Biochemist: How does an antibody grip a surface that mixes acidic, basic and hydrophobic side chains with a loop of exposed backbone? That is the problem at this site on ammonia monooxygenase from Gammaproteobacteria.

The target sequence is: MAKVEKLRGNSIKHETFIVECPGCKTLHQIWTTGPVKWSFNGDYERPTFSPSLFVNPDGSNPTVPKCHSFIRNGIWEFLSDCTHELAGQKVPMIEVE

The starting antibody Fv is: VH: EVQLVESGGGLVQPKGSLKLSCAASGFWFRYFFMNWVRQAPGKGLEWVARIKDKQNGYVTYYADSVKDRFTISRDDSQSMLYLQMNNLKTEDTAMYYCVRIFKEYWGQGTSVTVSS VL: DIQMTQSPASLSASVGETVTITCRASGNINDNLAWFQQKQGKSPQLLVYNADILDDGVPSRFSGSGSGTQYSLKINSLQPEDFGSYYCQHDSNPSLTFGGGTKLEIK

In silico complex, binder last:
Amino acid sequence: MAKVEKLRGNSIKHETFIVECPGCKTLHQIWTTGPVKWSFNGDYERPTFSPSLFVNPDGSNPTVPKCHSFIRNGIWEFLSDCTHELAGQKVPMIEVE
Amino acid sequence: EVQLVESGGGLVQPKGSLKLSCAASGFWFRYFFMNWVRQAPGKGLEWVARIKDKQNGYVTYYADSVKDRFTISRDDSQSMLYLQMNNLKTEDTAMYYCVRIFKEYWGQGTSVTVSS
Amino acid sequence: DIQMTQSPASLSASVGETVTITCRASGNINDNLAWFQQKQGKSPQLLVYNADILDDGVPSRFSGSGSGTQYSLKINSLQPEDFGSYYCQHDSNPSLTFGGGTKLEIK
């Protein structure tokens, strides 16, 4: 089963993928084109995105945790500076419903 | 693949009621705003209603033509979207489509006919 | 809300011709415009989004252009499968706004 969805449509200005984060309990967007971008291995079942993802890095958005991670071969690798329950852990990515 | 399957259409008399359903699969339904769009026979497309996701408070919006008669709702645990239509009028006769934004996916539609 | 004025309402053309459909918004929509194709008895299908980005699987003979308030869909080398209706669409959040549609008939 796929673990990412590619977004397209109005309001999507750059090639964008979404993933469900089990730590933040929300979707994260990952851009593969544009001024800030990630590489993607093209594998929807075992995705790898590089470099690391850092959501809310300065804590300025109080509605979400800081989330610092790698996505490698379909596995979340959460770094210890995350502010959610999965800090420092490796967990499988969540499949598309 | 993303799938949206509408049901619950049919023939109903004016001032009657009908509830449409849309079964969603192939995406994380609970994180998406969902819409109903309709198309009267031989006419163009008309937006009917929107419901936001849980993080945005499930806020609802309606076209003026249906406001106070139609209610959009969702059940995220079942990946279902609904449209409760009350006090139906002949001008509500249309094909009704379930629509997701952020790559717009449309269902095949369900037909509603309101006639005496 | 933004209003979308689409023209022409109907259009007849021969296979191999190039046709252009236009959509005018009542205010600047910042390229936030999609084009849909609807064949008889079917639901609309996305062709172009963000004014000029072709959806995956859409033939390259389709192209979108425009900015601000004026947008166009061009079909080069028209094929028999291209007849049907075409709609432009803008998301004005919270509402979706559609052009009036263009019926493309093959002559």

Structural biologist: Every structure and outcome here is computed rather than measured. Numbering runs sequentially along each chain, without an antibody numbering scheme.

Biochemist: The first step pairs heavy-chain G26A with light-chain N50E. What do those positions touch?

Structural biologist: The glycine shares a backbone hydrogen bond with target E97. The asparagine sits against target N10 and hydrogen-bonds to the backbone of G9, S11 and I12. The modelled interaction gets much weaker, with no reliable placement of the antibody. Glutamate lacks the amide's hydrogen-bond donor, which may matter, but either substitution could be responsible.

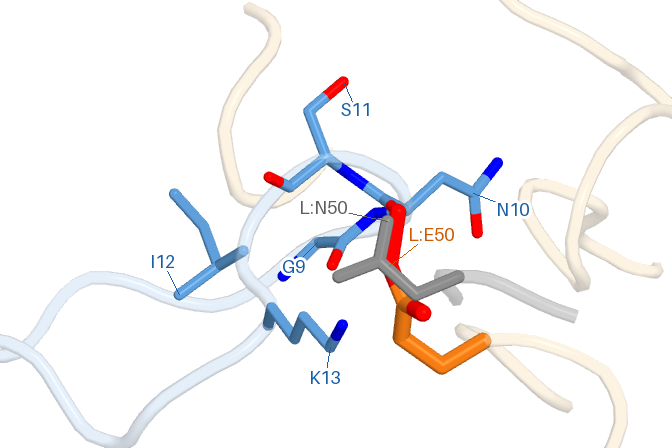
Light-chain N50E beside target G9 through K13, with the old side chain gray, the new one orange and target residues blue. Here and below, any dashes link polar atoms that lie close in one sampled model; some don't hold up in repeat predictions, and the text doesn't count them.

Biochemist: What about light-chain N93D and L96I?

Structural biologist: Both lie in CDR-L3, without persistent target contact. The modelled interaction gets stronger, and the pair enters the running best. Neither new residue engages the target, but heavy-chain E104 and light-chain L46 now contact target R8, while light-chain N50 loses its bond to target G9. The benefit seems indirect and cannot be assigned to either substitution.

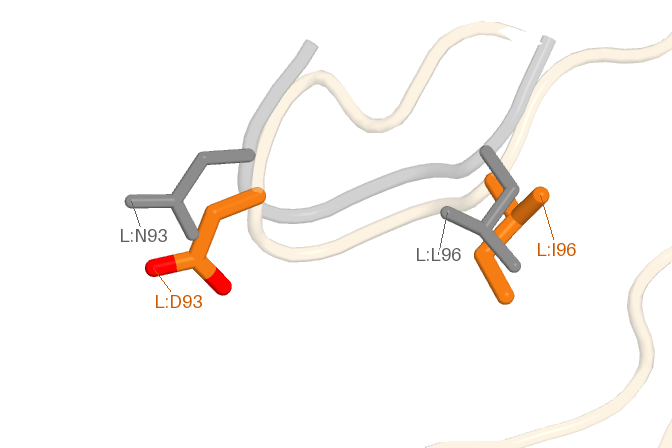
Light-chain N93D and L96I, with no target residue near enough to draw.

Biochemist: Next come heavy-chain Y105R and light-chain N30V.

Structural biologist: The tyrosine only grazes target R8, and the asparagine target K13. Even so, the modelled interaction weakens sharply, leaving no trustworthy pose. An arginine near R8 could be repelled, though the valine's effect is not separated out.

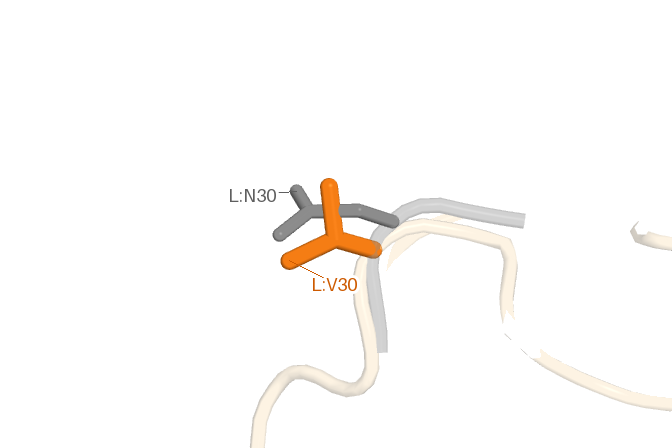
Light-chain N30V, with no target residue within drawing range.

Biochemist: And heavy-chain Y31L with light-chain A34G?

Structural biologist: This CDR-H1 tyrosine rests against target E20, T26 and L27, hydrogen-bonding to E20 and the K25 backbone. The alanine just brushes target N10. The result is a far weaker modelled interaction, with uncertain geometry. Leucine offers neither ring nor hydroxyl, a plausible cost, and glycine might also loosen CDR-L1.

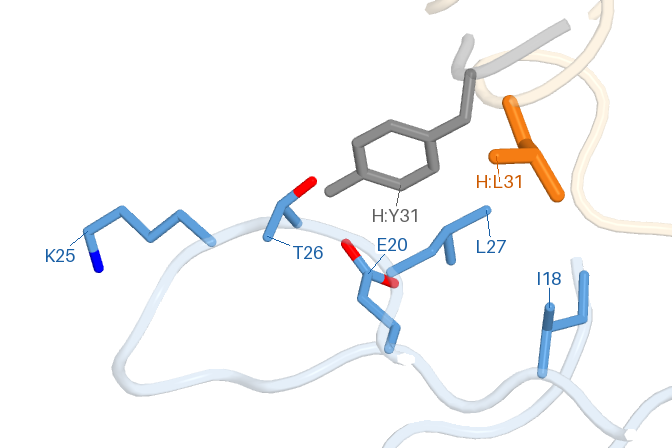
Heavy-chain Y31L with target I18, E20, K25, T26 and L27.

Biochemist: What does heavy-chain I101Q do?

Structural biologist: That CDR-H3 isoleucine has no lasting contact with the target. The modelled interaction becomes much weaker, and no dependable complex emerges. Contacts do not explain it; perhaps the loop's shape suffers in this sequence context.

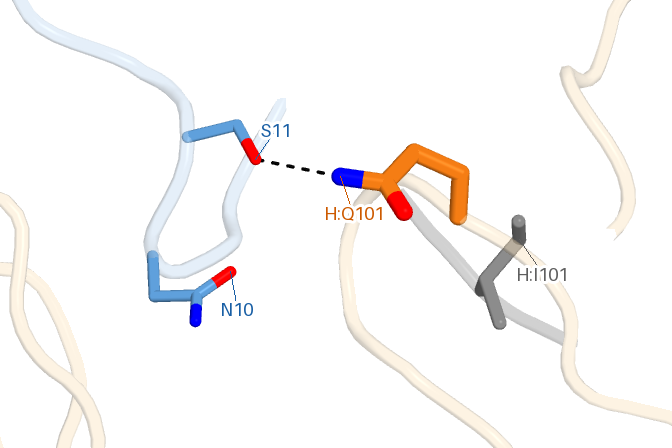
Heavy-chain I101Q near target N10 and S11.

Biochemist: How about light-chain Y49F and D55G?

Structural biologist: The framework tyrosine lies against target R8 and G9, and the CDR-L2 aspartate forms a salt bridge with R8. Replacing both greatly weakens the modelled interaction, and new contacts cannot be read reliably. Losing either the hydroxyl or the negative charge could unsettle the hold on this polar loop.

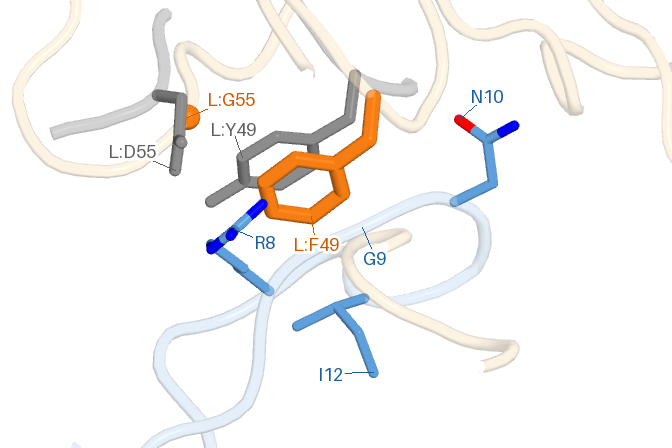
Light-chain Y49F and D55G with target R8, G9, N10 and I12.

Biochemist: Then heavy-chain F27Y with light-chain Y49W?

Structural biologist: The phenylalanine skims target E5, V96 and E97, while the tyrosine supports target R8 and G9. The modelled interaction is again much weaker, without a convincing pose. The larger indole may crowd the target loop, but the heavy-chain change could contribute.

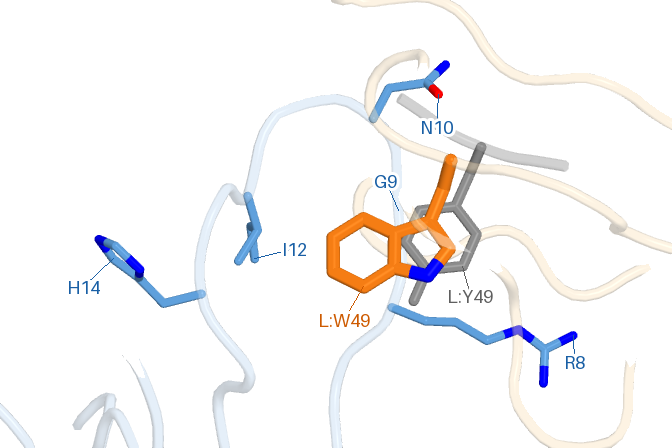
Light-chain Y49W with target R8, G9, N10, I12 and H14.

Biochemist: What follows from heavy-chain Y31K and light-chain A34L?

Structural biologist: The tyrosine bonds to target E20 and K25 and covers T26 and L27; the alanine scarcely reaches target N10. A large weakening of the modelled interaction follows, and the arrangement is unresolved. Lysine could in principle pair with E20, but probably cannot reproduce the ring's fit. Leucine may also be too bulky for its position.

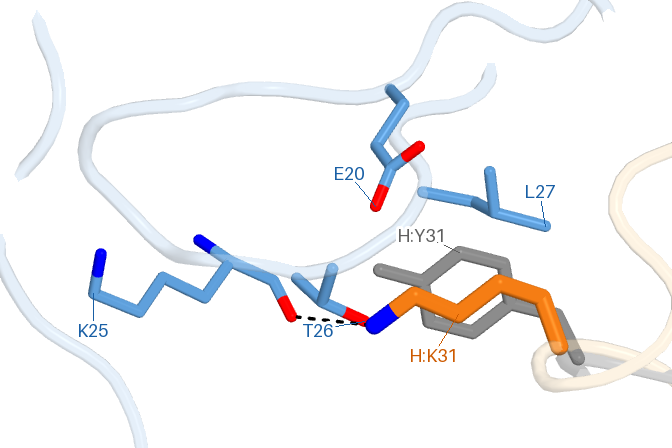
Heavy-chain Y31K beside target E20, K25, T26 and L27.

Biochemist: This step combines light-chain N50Q and D55W.

Structural biologist: The asparagine now contacts target N10 and K13 and bonds to the S11 and I12 backbone. The aspartate pairs with target R8. The modelled interaction gets far weaker, with no credible docking. Glutamine's longer reach may misplace the amide, and tryptophan cannot make a salt bridge; either might account for it.

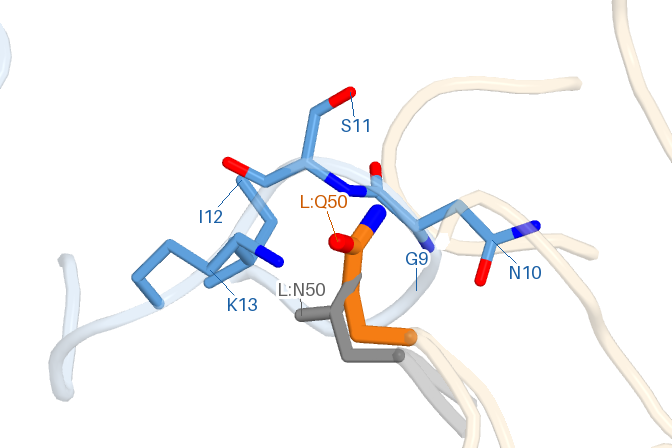
Light-chain N50Q alongside target G9 through K13.

Biochemist: What about heavy-chain K103L?

Structural biologist: This CDR-H3 lysine lies against target R8, their backbones hydrogen-bonded. The modelled interaction gets much stronger, so leucine joins the running best. It has no persistent target contact itself. Heavy-chain F32 gains contact with target L7, while heavy-chain E104 and light-chain L46 release target R8. Removing a positive charge beside that arginine may relieve repulsion and let the interface resettle.

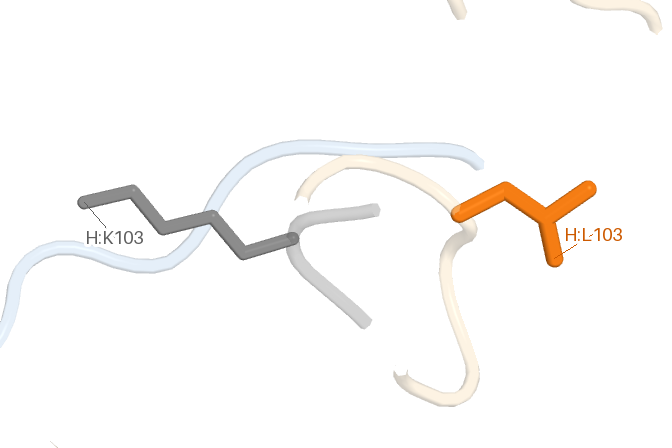
Heavy-chain K103L, with no target residue close enough to show.

Biochemist: And heavy-chain W28Y?

Structural biologist: The CDR-H1 tryptophan spans target I18, V19, E20 and L27 on the strands, plus K3 and E95 through E97. It hydrogen-bonds to E20 and the E95 backbone. With tyrosine, the modelled interaction is far weaker. The new residue still meets I18, E20, L27 and V96 and bonds to the K3 backbone, but the original hydrogen bonds disappear. The indole's breadth and polar contacts both seem to suit this patch.

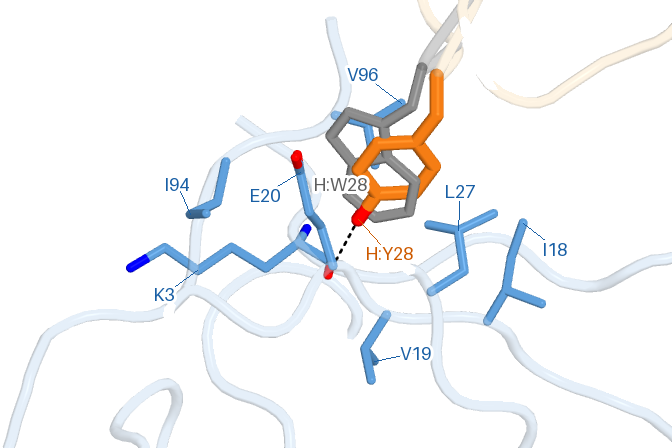
Heavy-chain W28Y among target K3, I18, V19, E20, L27, I94 and V96.

Biochemist: Next are heavy-chain Y31S and Y105F.

Structural biologist: The first tyrosine covers target E20 and K25 through L27; the second now hydrogen-bonds to target R8. The modelled interaction weakens greatly. Serine retains only L27, and phenylalanine merely grazes target E5 and R8. Heavy-chain W28 loses its bond to E20, although heavy-chain Q55 gains one to target T26. Lost packing and hydrogen bonding probably outweigh that gain, with each substitution's share unknown.

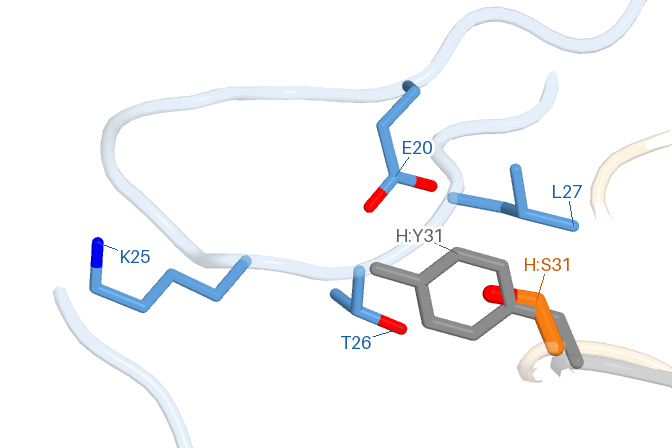
Heavy-chain Y31S with target E20, K25, T26 and L27.

Biochemist: What happens with heavy-chain R30M and light-chain Y49F?

Structural biologist: The arginine forms salt bridges with target E20 and E97, and the tyrosine lines target R8 through N10. The modelled interaction comes out much weaker, its geometry too uncertain to interpret. Both steps containing light-chain Y49F fare badly, hinting that the hydroxyl matters, though neither isolates it.

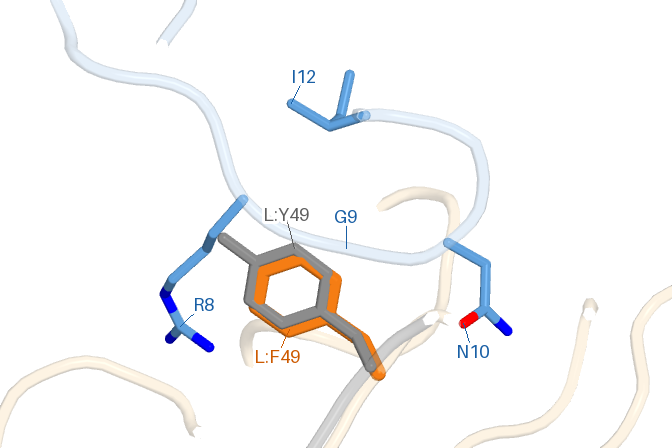
Light-chain Y49F beside target R8, G9, N10 and I12.

Biochemist: And heavy-chain I101Q together with F102Y?

Structural biologist: The isoleucine still has no regular target partner, and the phenylalanine leans on target I12. The modelled interaction strengthens, and both substitutions pass into the running best. Tyrosine keeps the I12 contact, glutamine makes no lasting one, and light-chain N32 now touches and hydrogen-bonds to target N10. Glutamine was harmful alone, so context seems decisive: heavy-chain Y102 or the intervening K103L may accommodate it.

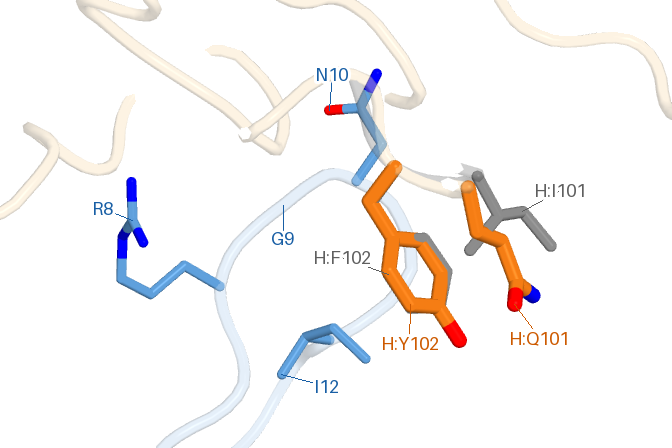
Heavy-chain F102Y and I101Q with target R8, G9, N10 and I12.

Biochemist: How do heavy-chain W28M and light-chain Q89Y fare?

Structural biologist: The tryptophan bridges the target's strands and its E95 to E97 tail, while the glutamine hardly meets target N10. They give a much weaker modelled interaction. Methionine reaches target I18, E20, L27 and V96 without hydrogen bonds, and the new tyrosine remains peripheral. Given heavy-chain W28Y, losing the indole is the likelier cause.

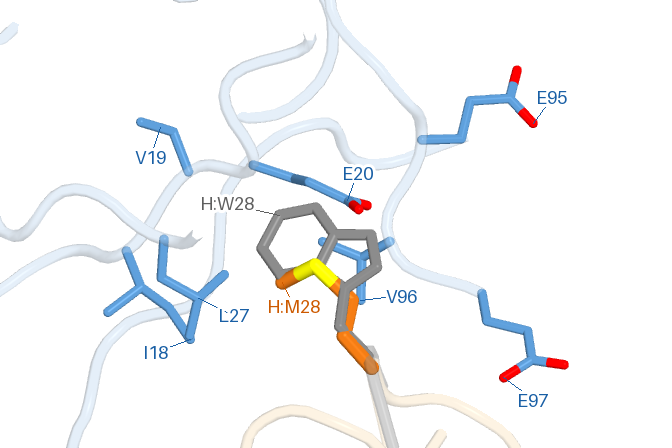
Heavy-chain W28M amid target I18 through E20, L27 and E95 through E97.

Biochemist: What about heavy-chain R100K?

Structural biologist: This CDR-H3 arginine makes a salt bridge with target E5. The modelled interaction gets weaker. Yet lysine keeps the bridge, heavy-chain W28 and F32 gain contact with E5, and heavy-chain Y102 meets target G9. The contacts offer no clear explanation; arginine's flat guanidinium may simply give better geometry.

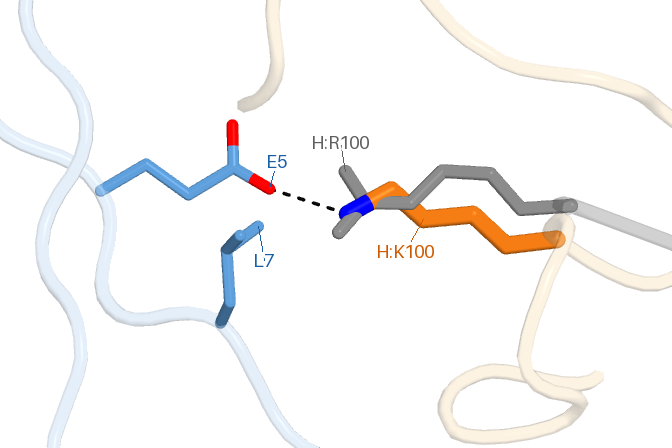
Heavy-chain R100K near target E5 and L7.

Biochemist: Then heavy-chain F27I and R30V?

Structural biologist: The phenylalanine lightly touches target E5, V96 and E97, and the arginine pairs with target E20 and E97. Here the modelled interaction weakens. Isoleucine stays marginal and valine only brushes E97. Heavy-chain W28 gains target E5 but loses V19 and its bonds to E20 and E95. Heavy-chain Y102 reaches target L7, and heavy-chain E104 approaches the like-charged E5. A disturbed tryptophan fit may be the main cost.

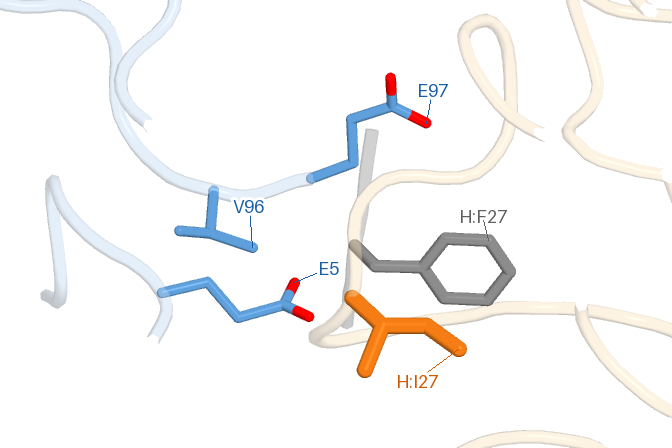
Heavy-chain F27I with target E5, V96 and E97.

Biochemist: And heavy-chain R30T alone?

Structural biologist: It replaces the same arginine that bridges target E20 and E97. The modelled interaction is essentially unchanged, and the running best keeps arginine. Threonine makes no sustained target contact, so those salt bridges appear dispensable, and their loss alone probably does not explain the methionine and valine steps.

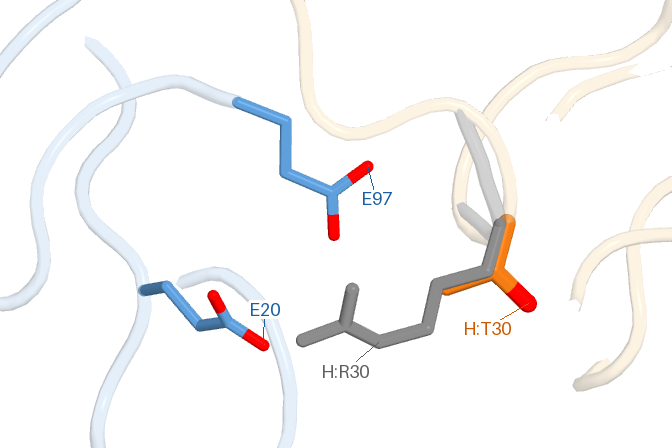
Heavy-chain R30T beside target E20 and E97.

Biochemist: Which design is best overall?

Structural biologist: The one carrying heavy-chain I101Q, F102Y and K103L with light-chain N93D and L96I. Its modelled interaction is much stronger than the starting design's, and its interface is confidently predicted.

Its sequence is: VH: EVQLVESGGGLVQPKGSLKLSCAASGFWFRYFFMNWVRQAPGKGLEWVARIKDKQNGYVTYYADSVKDRFTISRDDSQSMLYLQMNNLKTEDTAMYYCVRQYLEYWGQGTSVTVSS VL: DIQMTQSPASLSASVGETVTITCRASGNINDNLAWFQQKQGKSPQLLVYNADILDDGVPSRFSGSGSGTQYSLKINSLQPEDFGSYYCQHDSDPSITFGGGTKLEIK

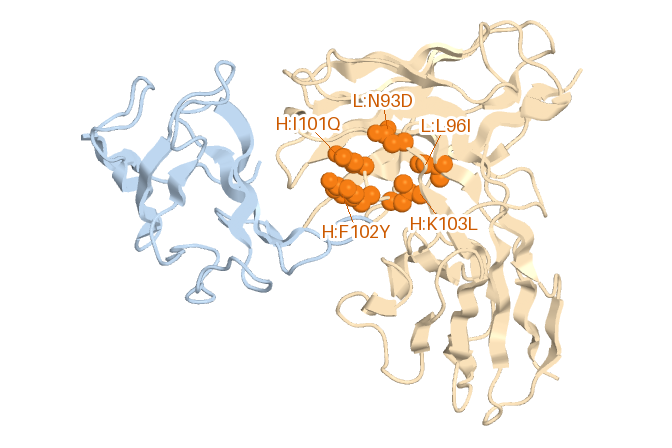
The whole final complex, with the target pale blue, the binder pale orange and side chains that differ from the start as orange spheres.

Biochemist: So what does this target want from a binder?

Structural biologist: Over target I18, E20 and L27, the predictions favor aromatic residues that also donate hydrogen bonds: heavy-chain W28 most clearly, and heavy-chain Y31 on the evidence of paired substitutions. Opposite target E5, they prefer arginine to lysine at heavy-chain 100. Target I12 accepts an aromatic ring at heavy-chain 102.

Along the target loop from R8 to I12, they favor keeping the phenol of light-chain Y49, the short amide of light-chain N50 and the acid of light-chain D55, although none was changed alone. Leucine is preferred to lysine at heavy-chain 103, while heavy-chain 30 tolerates threonine and glutamine at heavy-chain 101 seems to depend on its neighbors. The predictions argue against positive charge near target R8, smaller side chains at heavy-chain 28 and 31, and disturbing the light-chain groups that hold the loop.